# Mutating a minibinder against a PIN domain-containing protein

The target was a PIN domain-containing protein from unclassified Nitrosopumilales.

Target sequence: MKDKIKRLYDTSALLNLLLNKGSKSISVLSGQAILDLTTYEIGNSIWKLSYLQKKITKTEACTLLDACLKIMSDMKILNIKDAEEYVKELSVDVGQSFYDSAYLTLAKKHNLELVTDDKKLQKTASSCKIKVSTSGK

Starting binder sequence: QRPASPKARLKVAAVAIELIQLLIPRREEDEDGESDEDEEEYERYTRLVRQADRLLNNDPTEEEVQAFLRAANQ

Here is the predicted structure of the unmutated complex.
Amino acid sequence: MKDKIKRLYDTSALLNLLLNKGSKSISVLSGQAILDLTTYEIGNSIWKLSYLQKKITKTEACTLLDACLKIMSDMKILNIKDAEEYVKELSVDVGQSFYDSAYLTLAKKHNLELVTDDKKLQKTASSCKIKVSTSGK
Amino acid sequence: QRPASPKARLKVAAVAIELIQLLIPRREEDEDGESDEDEEEYERYTRLVRQADRLLNNDPTEEEVQAFLRAANQ
């Protein structure tokens, strides 16, 4: 039986949903999509919080990463394999980073709603006729 | 005892994220003479984070996870 994936979350939306809804976010996120890129972005965000901003301890950073990875393991992880040419074509047209172009391309390819709290990415998604919403909904 | 369900373990993860976020503003507070209640909350959150870390890195029972979730909800 194929799971029905409806939404693709970027890092901003994933983090905000987890922080604002806690354990209630699990049912919203379960079985929905992120990118393999999302894992690196989460890791980098936690590194900034610990190393650069010193807002959490090293031990807390490790626990936070373990927790995020656990939740992401219950999600569908997409990648740009076999879509690289489409990501390249989009990235030269829309003035977004290659990373953001990957989210747009995969949302379009798989007919997914892109969930992002990044206002620039929201605007670009709308101009590309990609369904888009925020984590607040 | 029964192993914790996958969903229960995901809830531990979500609660751990919430707890760590709650520690951030408490560390930014730099005022002496805050209530004993605030210091107790900081210590409670710190202990709960350690509990969550152990649950995430081991094979907890359902009972252990539910006890943690109840304690964290207080």
């Amino acid at each position: 039986m194929k799971d029905k994936i409806k939404r693709l979350y970027d890092t901003s939306a994933l983090l905000n949903l987890l922080l604002n809804k806690g354990s209630k976010s699990i049912s919203v996120l379960s079985g929905q999509a992120i990118l393999d890129l999302t894992t690196y972005e989460i890791g980098n965000s936690i590194w900034k919080l610990s190393y650069l901003q010193k807002k959490i301890t090293k031990t807390e950073a490790c626990t936070l990463l373990d927790a995020c990875l656990k939740i992401m393991s219950d999600m569908k992880i997409l990648n740009i394999k076999d879509a690289e040419e489409y990501v390249k074509e989009l990235s030269v047209d829309v003035g977004q980073s290659f990373y953001d172009s990957a989210y747009l391309t995969l949302a379009k390819k798989h007919n997914l709603e892109l969930v992002t709290d990044d206002k620039k990415l929201q605007k670009t998604a709308s101009s590309c006729k990609i369904k888009v919403s925020t984590s607040g909904k | 005892q029964r192993p914790a369900s996958p969903k229960a373990r995901l809830k531990v993860a979500a609660v751990a994220i919430e707890l760590i976020q709650l520690l951030i503003p408490r560390r930014e507070e730099d005022e002496d003479g805050e209530s004993d209640e605030d210091e107790e909350e900081y210590e409670r959150y710190t202990r709960l984070v350690r509990q969550a870390d152990r649950l995430l890195n081991n094979d907890p029972t359902e009972e252990e996870v539910q006890a943690f979730l109840r304690a964290a909800n207080q």

All structures and binding outcomes here were computed, and none was checked by experiment.

## Mutant 1

The L10W + E18R + Q21N + I24M mutant showed far poorer predicted binding than the starting design, which remained the reference. Binder L10, on helix 1, had nestled among target I26, K70, I71 and D74, and binder I24 against target L49, K55 and I56. Tryptophan may have been too bulky for the first site, but the mutant could not be placed reliably, leaving the cause uncertain.

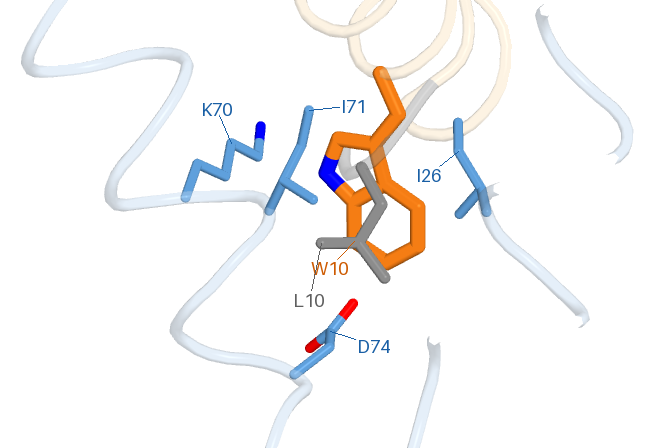
L10W beside target I26, K70, I71 and D74, with the old side chain gray, the new one orange and target residues blue. Dashes in these pictures mark polar contacts in a single prediction; a bond that most other predictions lack is treated as absent in the text.

## Mutant 2

With L10G + I20G + R27E + L56R, binding was predicted to weaken greatly, and no credible complex emerged. The glycines removed two hydrophobic contacts, including that of binder I20 with target E60, T63 and L64, and probably loosened helix 1. R27E replaced a salt bridge to target E60 with likely repulsion.

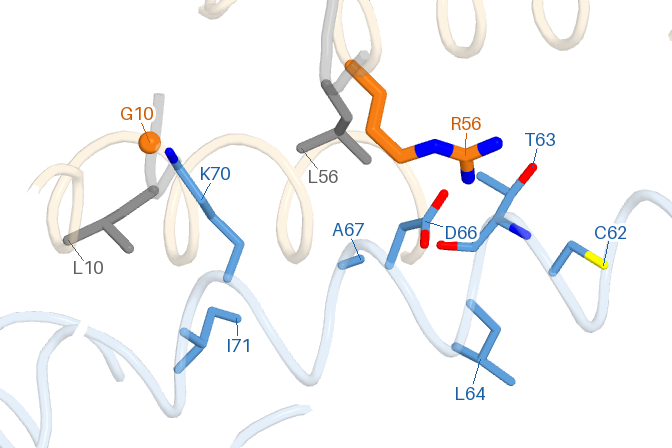
L10G and L56R, overlaid on the reference pose, near target T63, D66, A67, K70 and I71.

## Mutant 3

The binder carrying Q21N + L23I was a stronger predicted hit and became the reference. The shorter amide at binder position 21 still rested on target L19, while position 23 only grazed target E60 before and after. These contacts did not explain the gain.

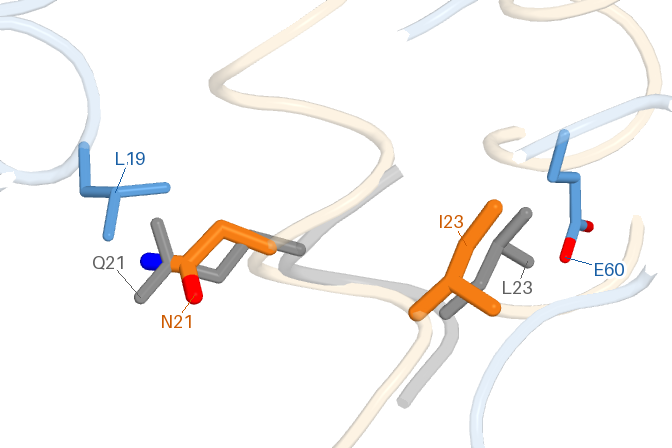
Q21N and L23I with target L19 and E60.

## Mutant 4

In silico, the affinity of the I17W + N21D mutant fell far below that of the reference. Binder I17 had occupied a hydrophobic pocket formed by target L18, L19, L64, A67 and C68. Tryptophan may have overfilled it, and aspartate would have put a charge against target L19, but no dependable model was available to test either idea.

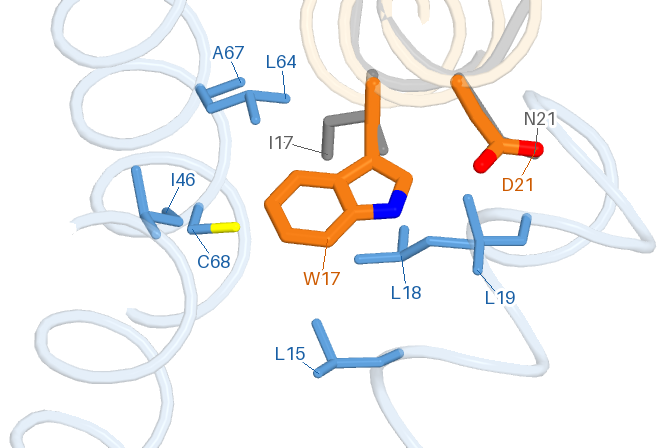
I17W and N21D with target L15, L18, L19, I46, L64, A67 and C68.

## Mutant 5

Against the reference, I17L + R27Y was predicted to make a much poorer binder. Binder L17 kept target L18, L64 and A67 but lost L19 and C68. Binder Y27 hydrogen-bonded to target E60, where arginine had formed a salt bridge. Either a looser fit in the pocket or the missing charge pair could have contributed.

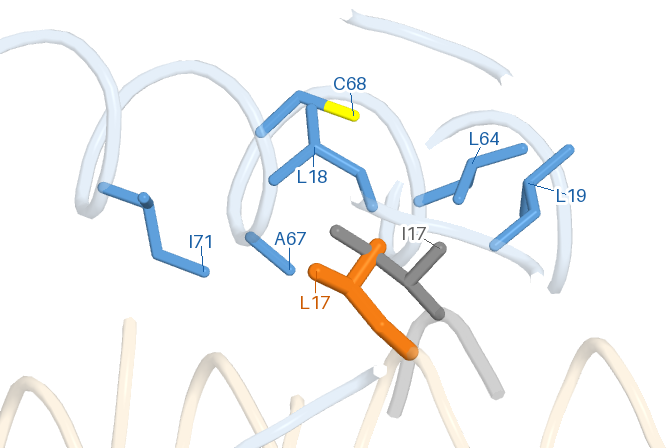
I17L among target L18, L19, L64, A67, C68 and I71.

## Mutant 6

The I17A + N57D mutant, modelled with the target, appeared to bind far more weakly. Binder A17 lay outside the pocket, against target S23 and I26, suggesting that a methyl group was too small to anchor the helix. On helix 2, binder D57 brought a negative charge close to the similarly charged target D66.

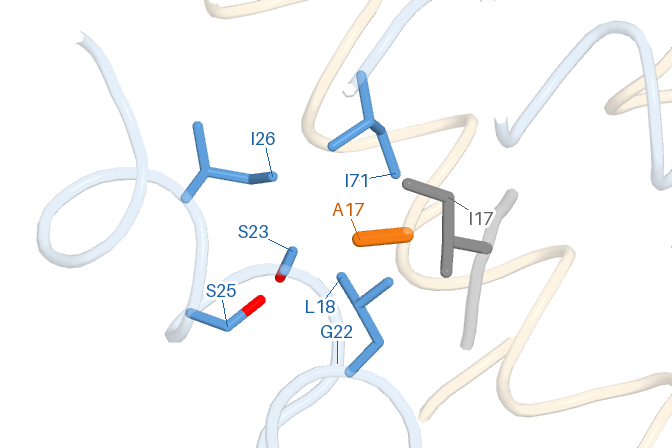
I17A near target G22, S23 and I26, with the reference binder overlaid on the mutant's pose.

## Mutant 7

The R9Q + E28R + D53E + N57R mutant showed much poorer computed binding, and its pose shifted. Binder E28 had paired with target K55, whereas R28 paired with target D118, near the like charge of target K120. The hydrogen bond from binder D53 to target T63 also disappeared. The charge reversal may have encouraged the move, although it was not tested alone.

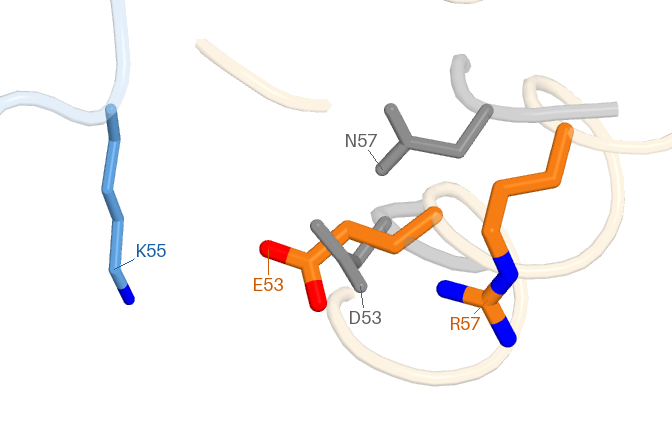
D53E and N57R with target K55, the reference binder overlaid on the mutant's pose.

## Mutant 8

When L10I + K11V + A16I + E28Q was applied, binding was expected to weaken sharply, and the binder found no convincing placement. E28Q removed the charge that had paired with target K55. The other mutations put β-branched residues, which suit helices less well, into a stretch of helix 1 that had faced target I26, A67 and I71.

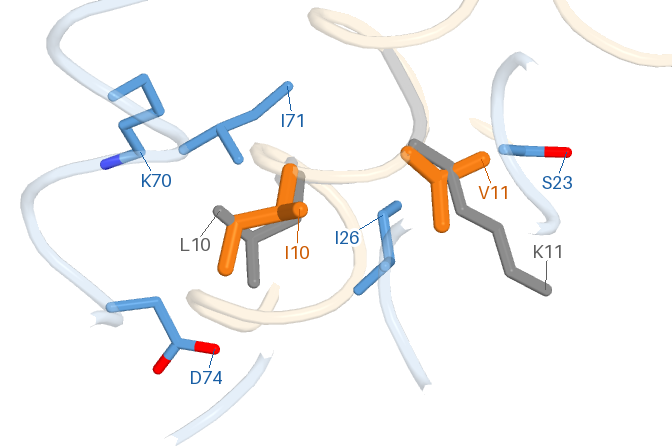
L10I and K11V, overlaid on the reference pose, near target S23, I26, K70, I71 and D74.

## Mutant 9

The binder with L10Y + A14V + I17Y + E28A was a weaker predicted hit than the reference. Binder Y17 stayed in the pocket and hydrogen-bonded to the backbone of target L15, so a ring could evidently fit. The cost may have arisen elsewhere: binder Y10 lost target K70 and D74, binder V14 lost target S23 and I26, and binder A28 could not pair with target K55.

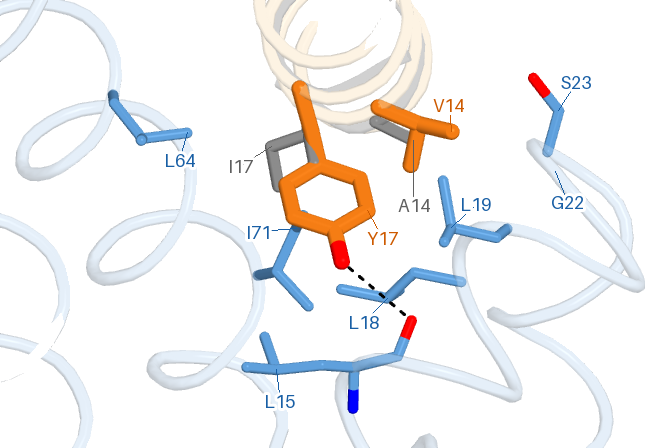
I17Y and A14V with target L15, L18, L19, G22, S23, L64 and I71.

## Mutant 10

The computed affinity of I17F + E18Q + E39R + V49F improved on the reference, and all four mutations were carried forward. Binder F17 retained the pocket contacts of isoleucine and also reached target I46. On helix 2, F49 packed against target E60, T63 and L64, a surface valine had only skimmed. Binder Q18 remained on target G22, and R39 made no lasting contact. Fuller packing by the two rings was a plausible explanation, though neither was isolated.

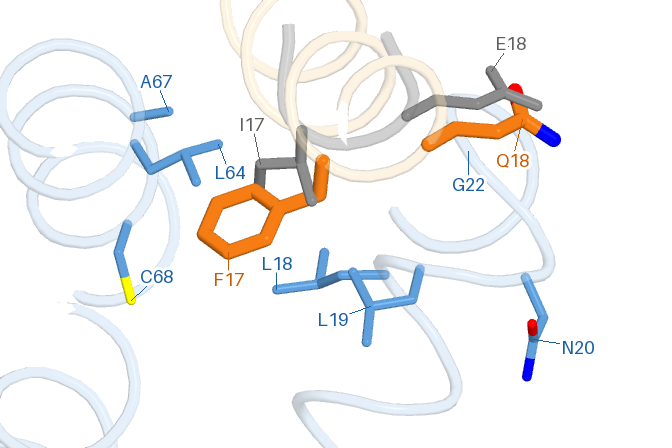
I17F and E18Q with target L18, L19, N20, G22, L64, A67 and C68.

## Mutant 11

Against this new reference, V15N + I20L was predicted to give a far poorer binder. Binder N15 gained a hydrogen bond to target S23, but binder L20 exchanged target I56 and E60 for T63. The salt bridge to target K55 and some helix 2 packing were also lost, suggesting that shape mattered at position 20 as well as hydrophobicity.

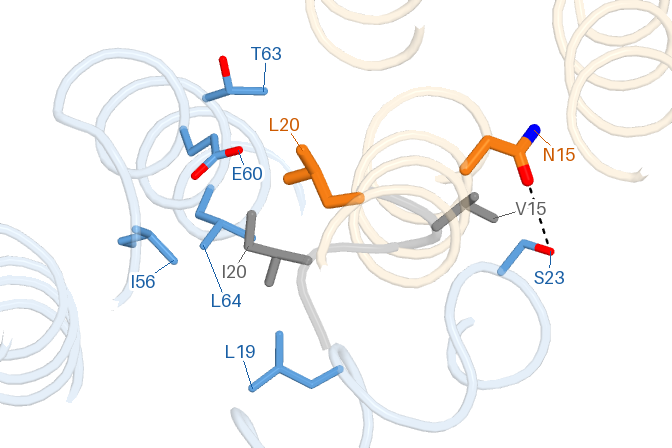
I20L and V15N with target L19, S23, I56, E60, T63 and L64.

## Mutant 12

Modelled in the complex, F17Y + L56A seemed to bind about as well as the reference and was not adopted. Binder Y17 touched only the L15, L18 and L19 side of the target pocket, and binder A56 gave up most of the packing on target A67 and K70. New contacts from binder Q18 to target L19, including a hydrogen bond to its backbone, may have compensated.

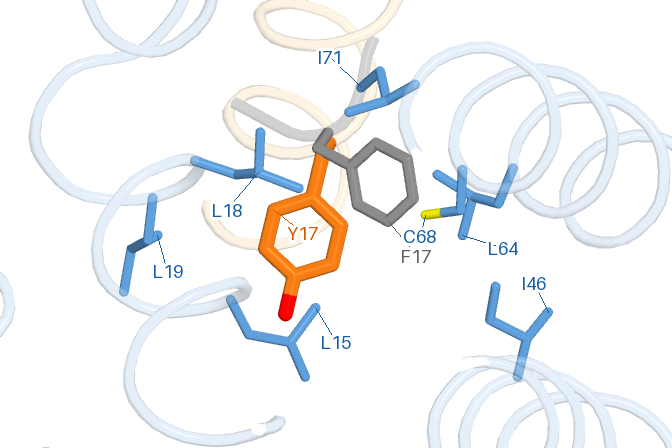
F17Y among target L15, L18, L19, I46, L64, C68 and I71.

## Mutant 13

The V15A + L56M mutant showed better predicted binding and became the reference. Binder M56 covered target A67 and K70 as leucine had, while binder A15 largely withdrew from target S23. Elsewhere, binder F17 gained target L15 and I71, and binder Q18 hydrogen-bonded to the backbone of target N20. The smaller residue at position 15 may have let helix 1 settle more snugly.

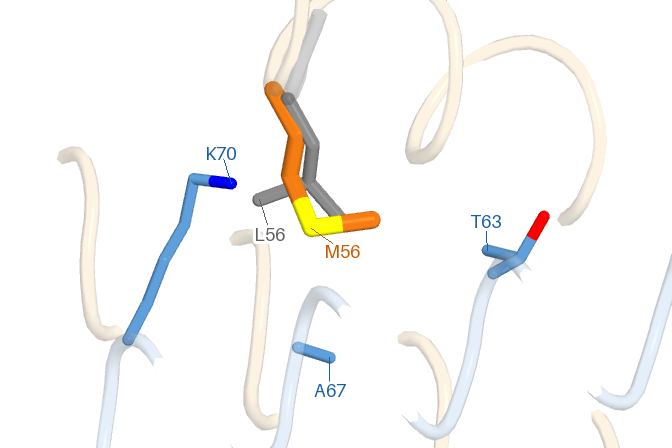
L56M with target T63, A67 and K70.

## Mutant 14

With M56Q + L69T, the hold on the target was expected to weaken greatly. Polar Q56 no longer rested on target A67 and K70, and T69, on binder helix 3, lost a marginal contact with target S23. Binder F17 also lost target I46 and I71, and the salt bridge to target K55 broke, implying a disturbance across the interface.

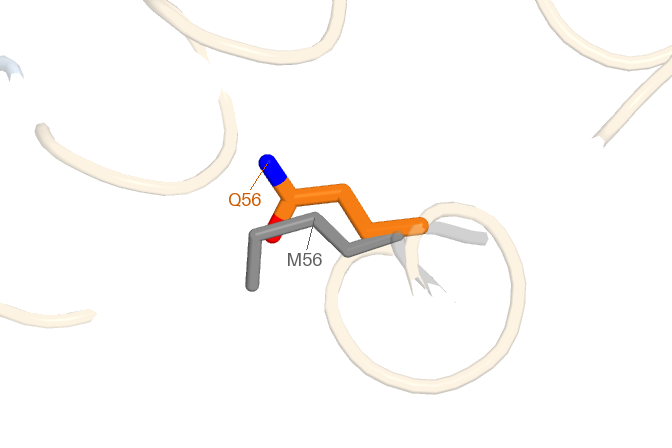
M56Q, with the reference binder overlaid on the mutant's pose.

## Mutant 15

The binder with K11E + M56L was predicted to be comparable to the reference, which was retained. Binder position 11 lay against target S23 and I26 with either charge, and leucine at position 56 kept target A67 and K70. That methionine could be reverted hinted that V15A mattered more in mutant 13, although K11E complicated the comparison.

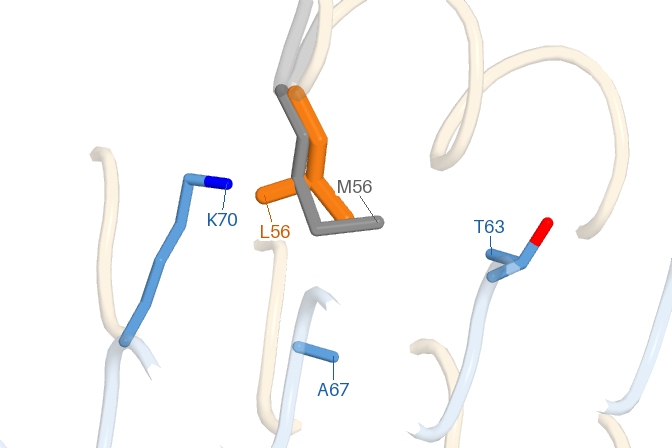
M56L with target T63, A67 and K70.

## Mutant 16

In silico, A14P + D53S + M56F + L69F lowered affinity steeply and yielded no trustworthy complex. Binder A14 had sat against target G22 and I26, within helix 1. Proline cannot donate a backbone hydrogen bond and probably distorted that helix, although the other mutations could have shared the blame.

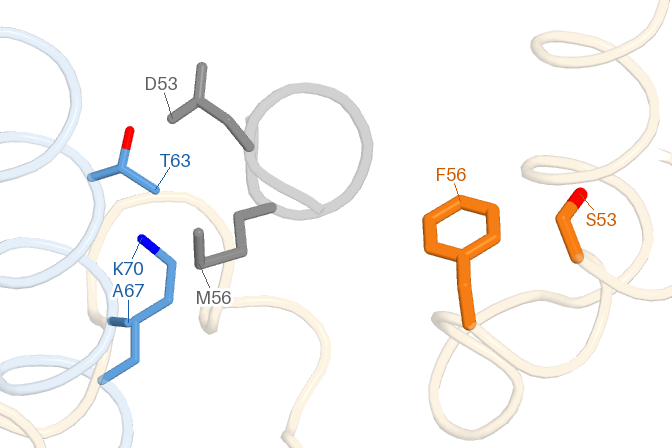
M56F and D53S, overlaid on the reference pose, near target T63, A67 and K70.

## Mutant 17

K11E + D53A was predicted to leave binding essentially unchanged, and the reference stood. Binder E11 again lay on target S23 and I26. Binder A53 still touched target T63, losing the hydrogen bond to it but also removing a negative charge near target D66. The two effects may have cancelled.

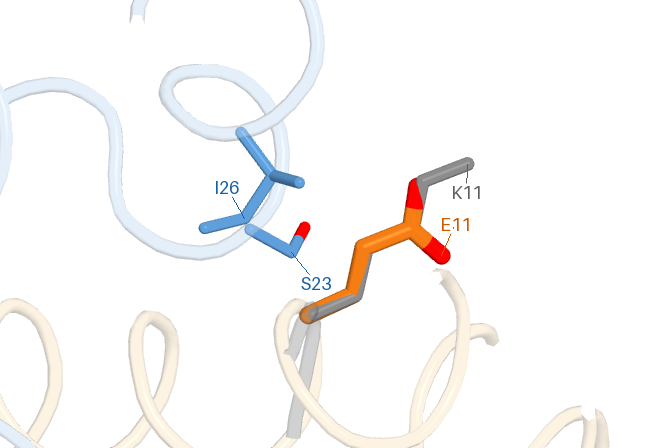
K11E with target S23 and I26.

## The final design and what the target wants

Mutant 13 was the best design, carrying V15A + I17F + E18Q + Q21N + L23I + E39R + V49F + L56M. It was predicted to bind far better than the starting design, with a confidently modelled interface.

Final sequence: QRPASPKARLKVAAAAFQLINLIIPRREEDEDGESDEDREEYERYTRLFRQADRLMNNDPTEEEVQAFLRAANQ

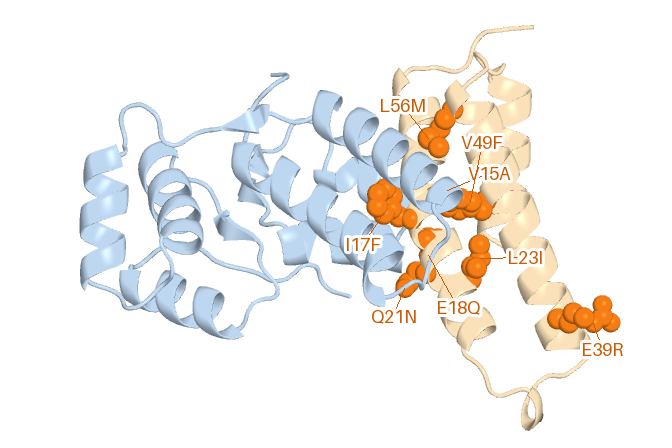
The final complex, with the target pale blue, the binder pale orange and side chains that differ from the start as orange spheres.

Because mutations always came in groups, the preferences of single positions remained inferences. The predictions favored a hydrophobic stripe along binder helix 1, centred on phenylalanine at position 17 in the pocket lined by target L15, L18, L19, I46, L64, A67, C68 and I71. Binder L10, I20 and I24 extended the stripe, with small alanines at positions 13 to 15. Neutral amides at binder positions 18 and 21 bonded to the target backbone, while binder R27 and E28 complemented target E60 and K55.

On helix 2, the predictions favored phenylalanine at position 49 and methionine or leucine at 56. Binder position 11 appeared to tolerate either charge, and position 53 accepted alanine. The mutants with much poorer predicted binding suggested what to avoid: glycine or proline in helix 1, tryptophan at 10 or 17, alanine at 17, leucine at 17 or 20, a polar residue at 56, and loss or reversal of the charges at 27 and 28.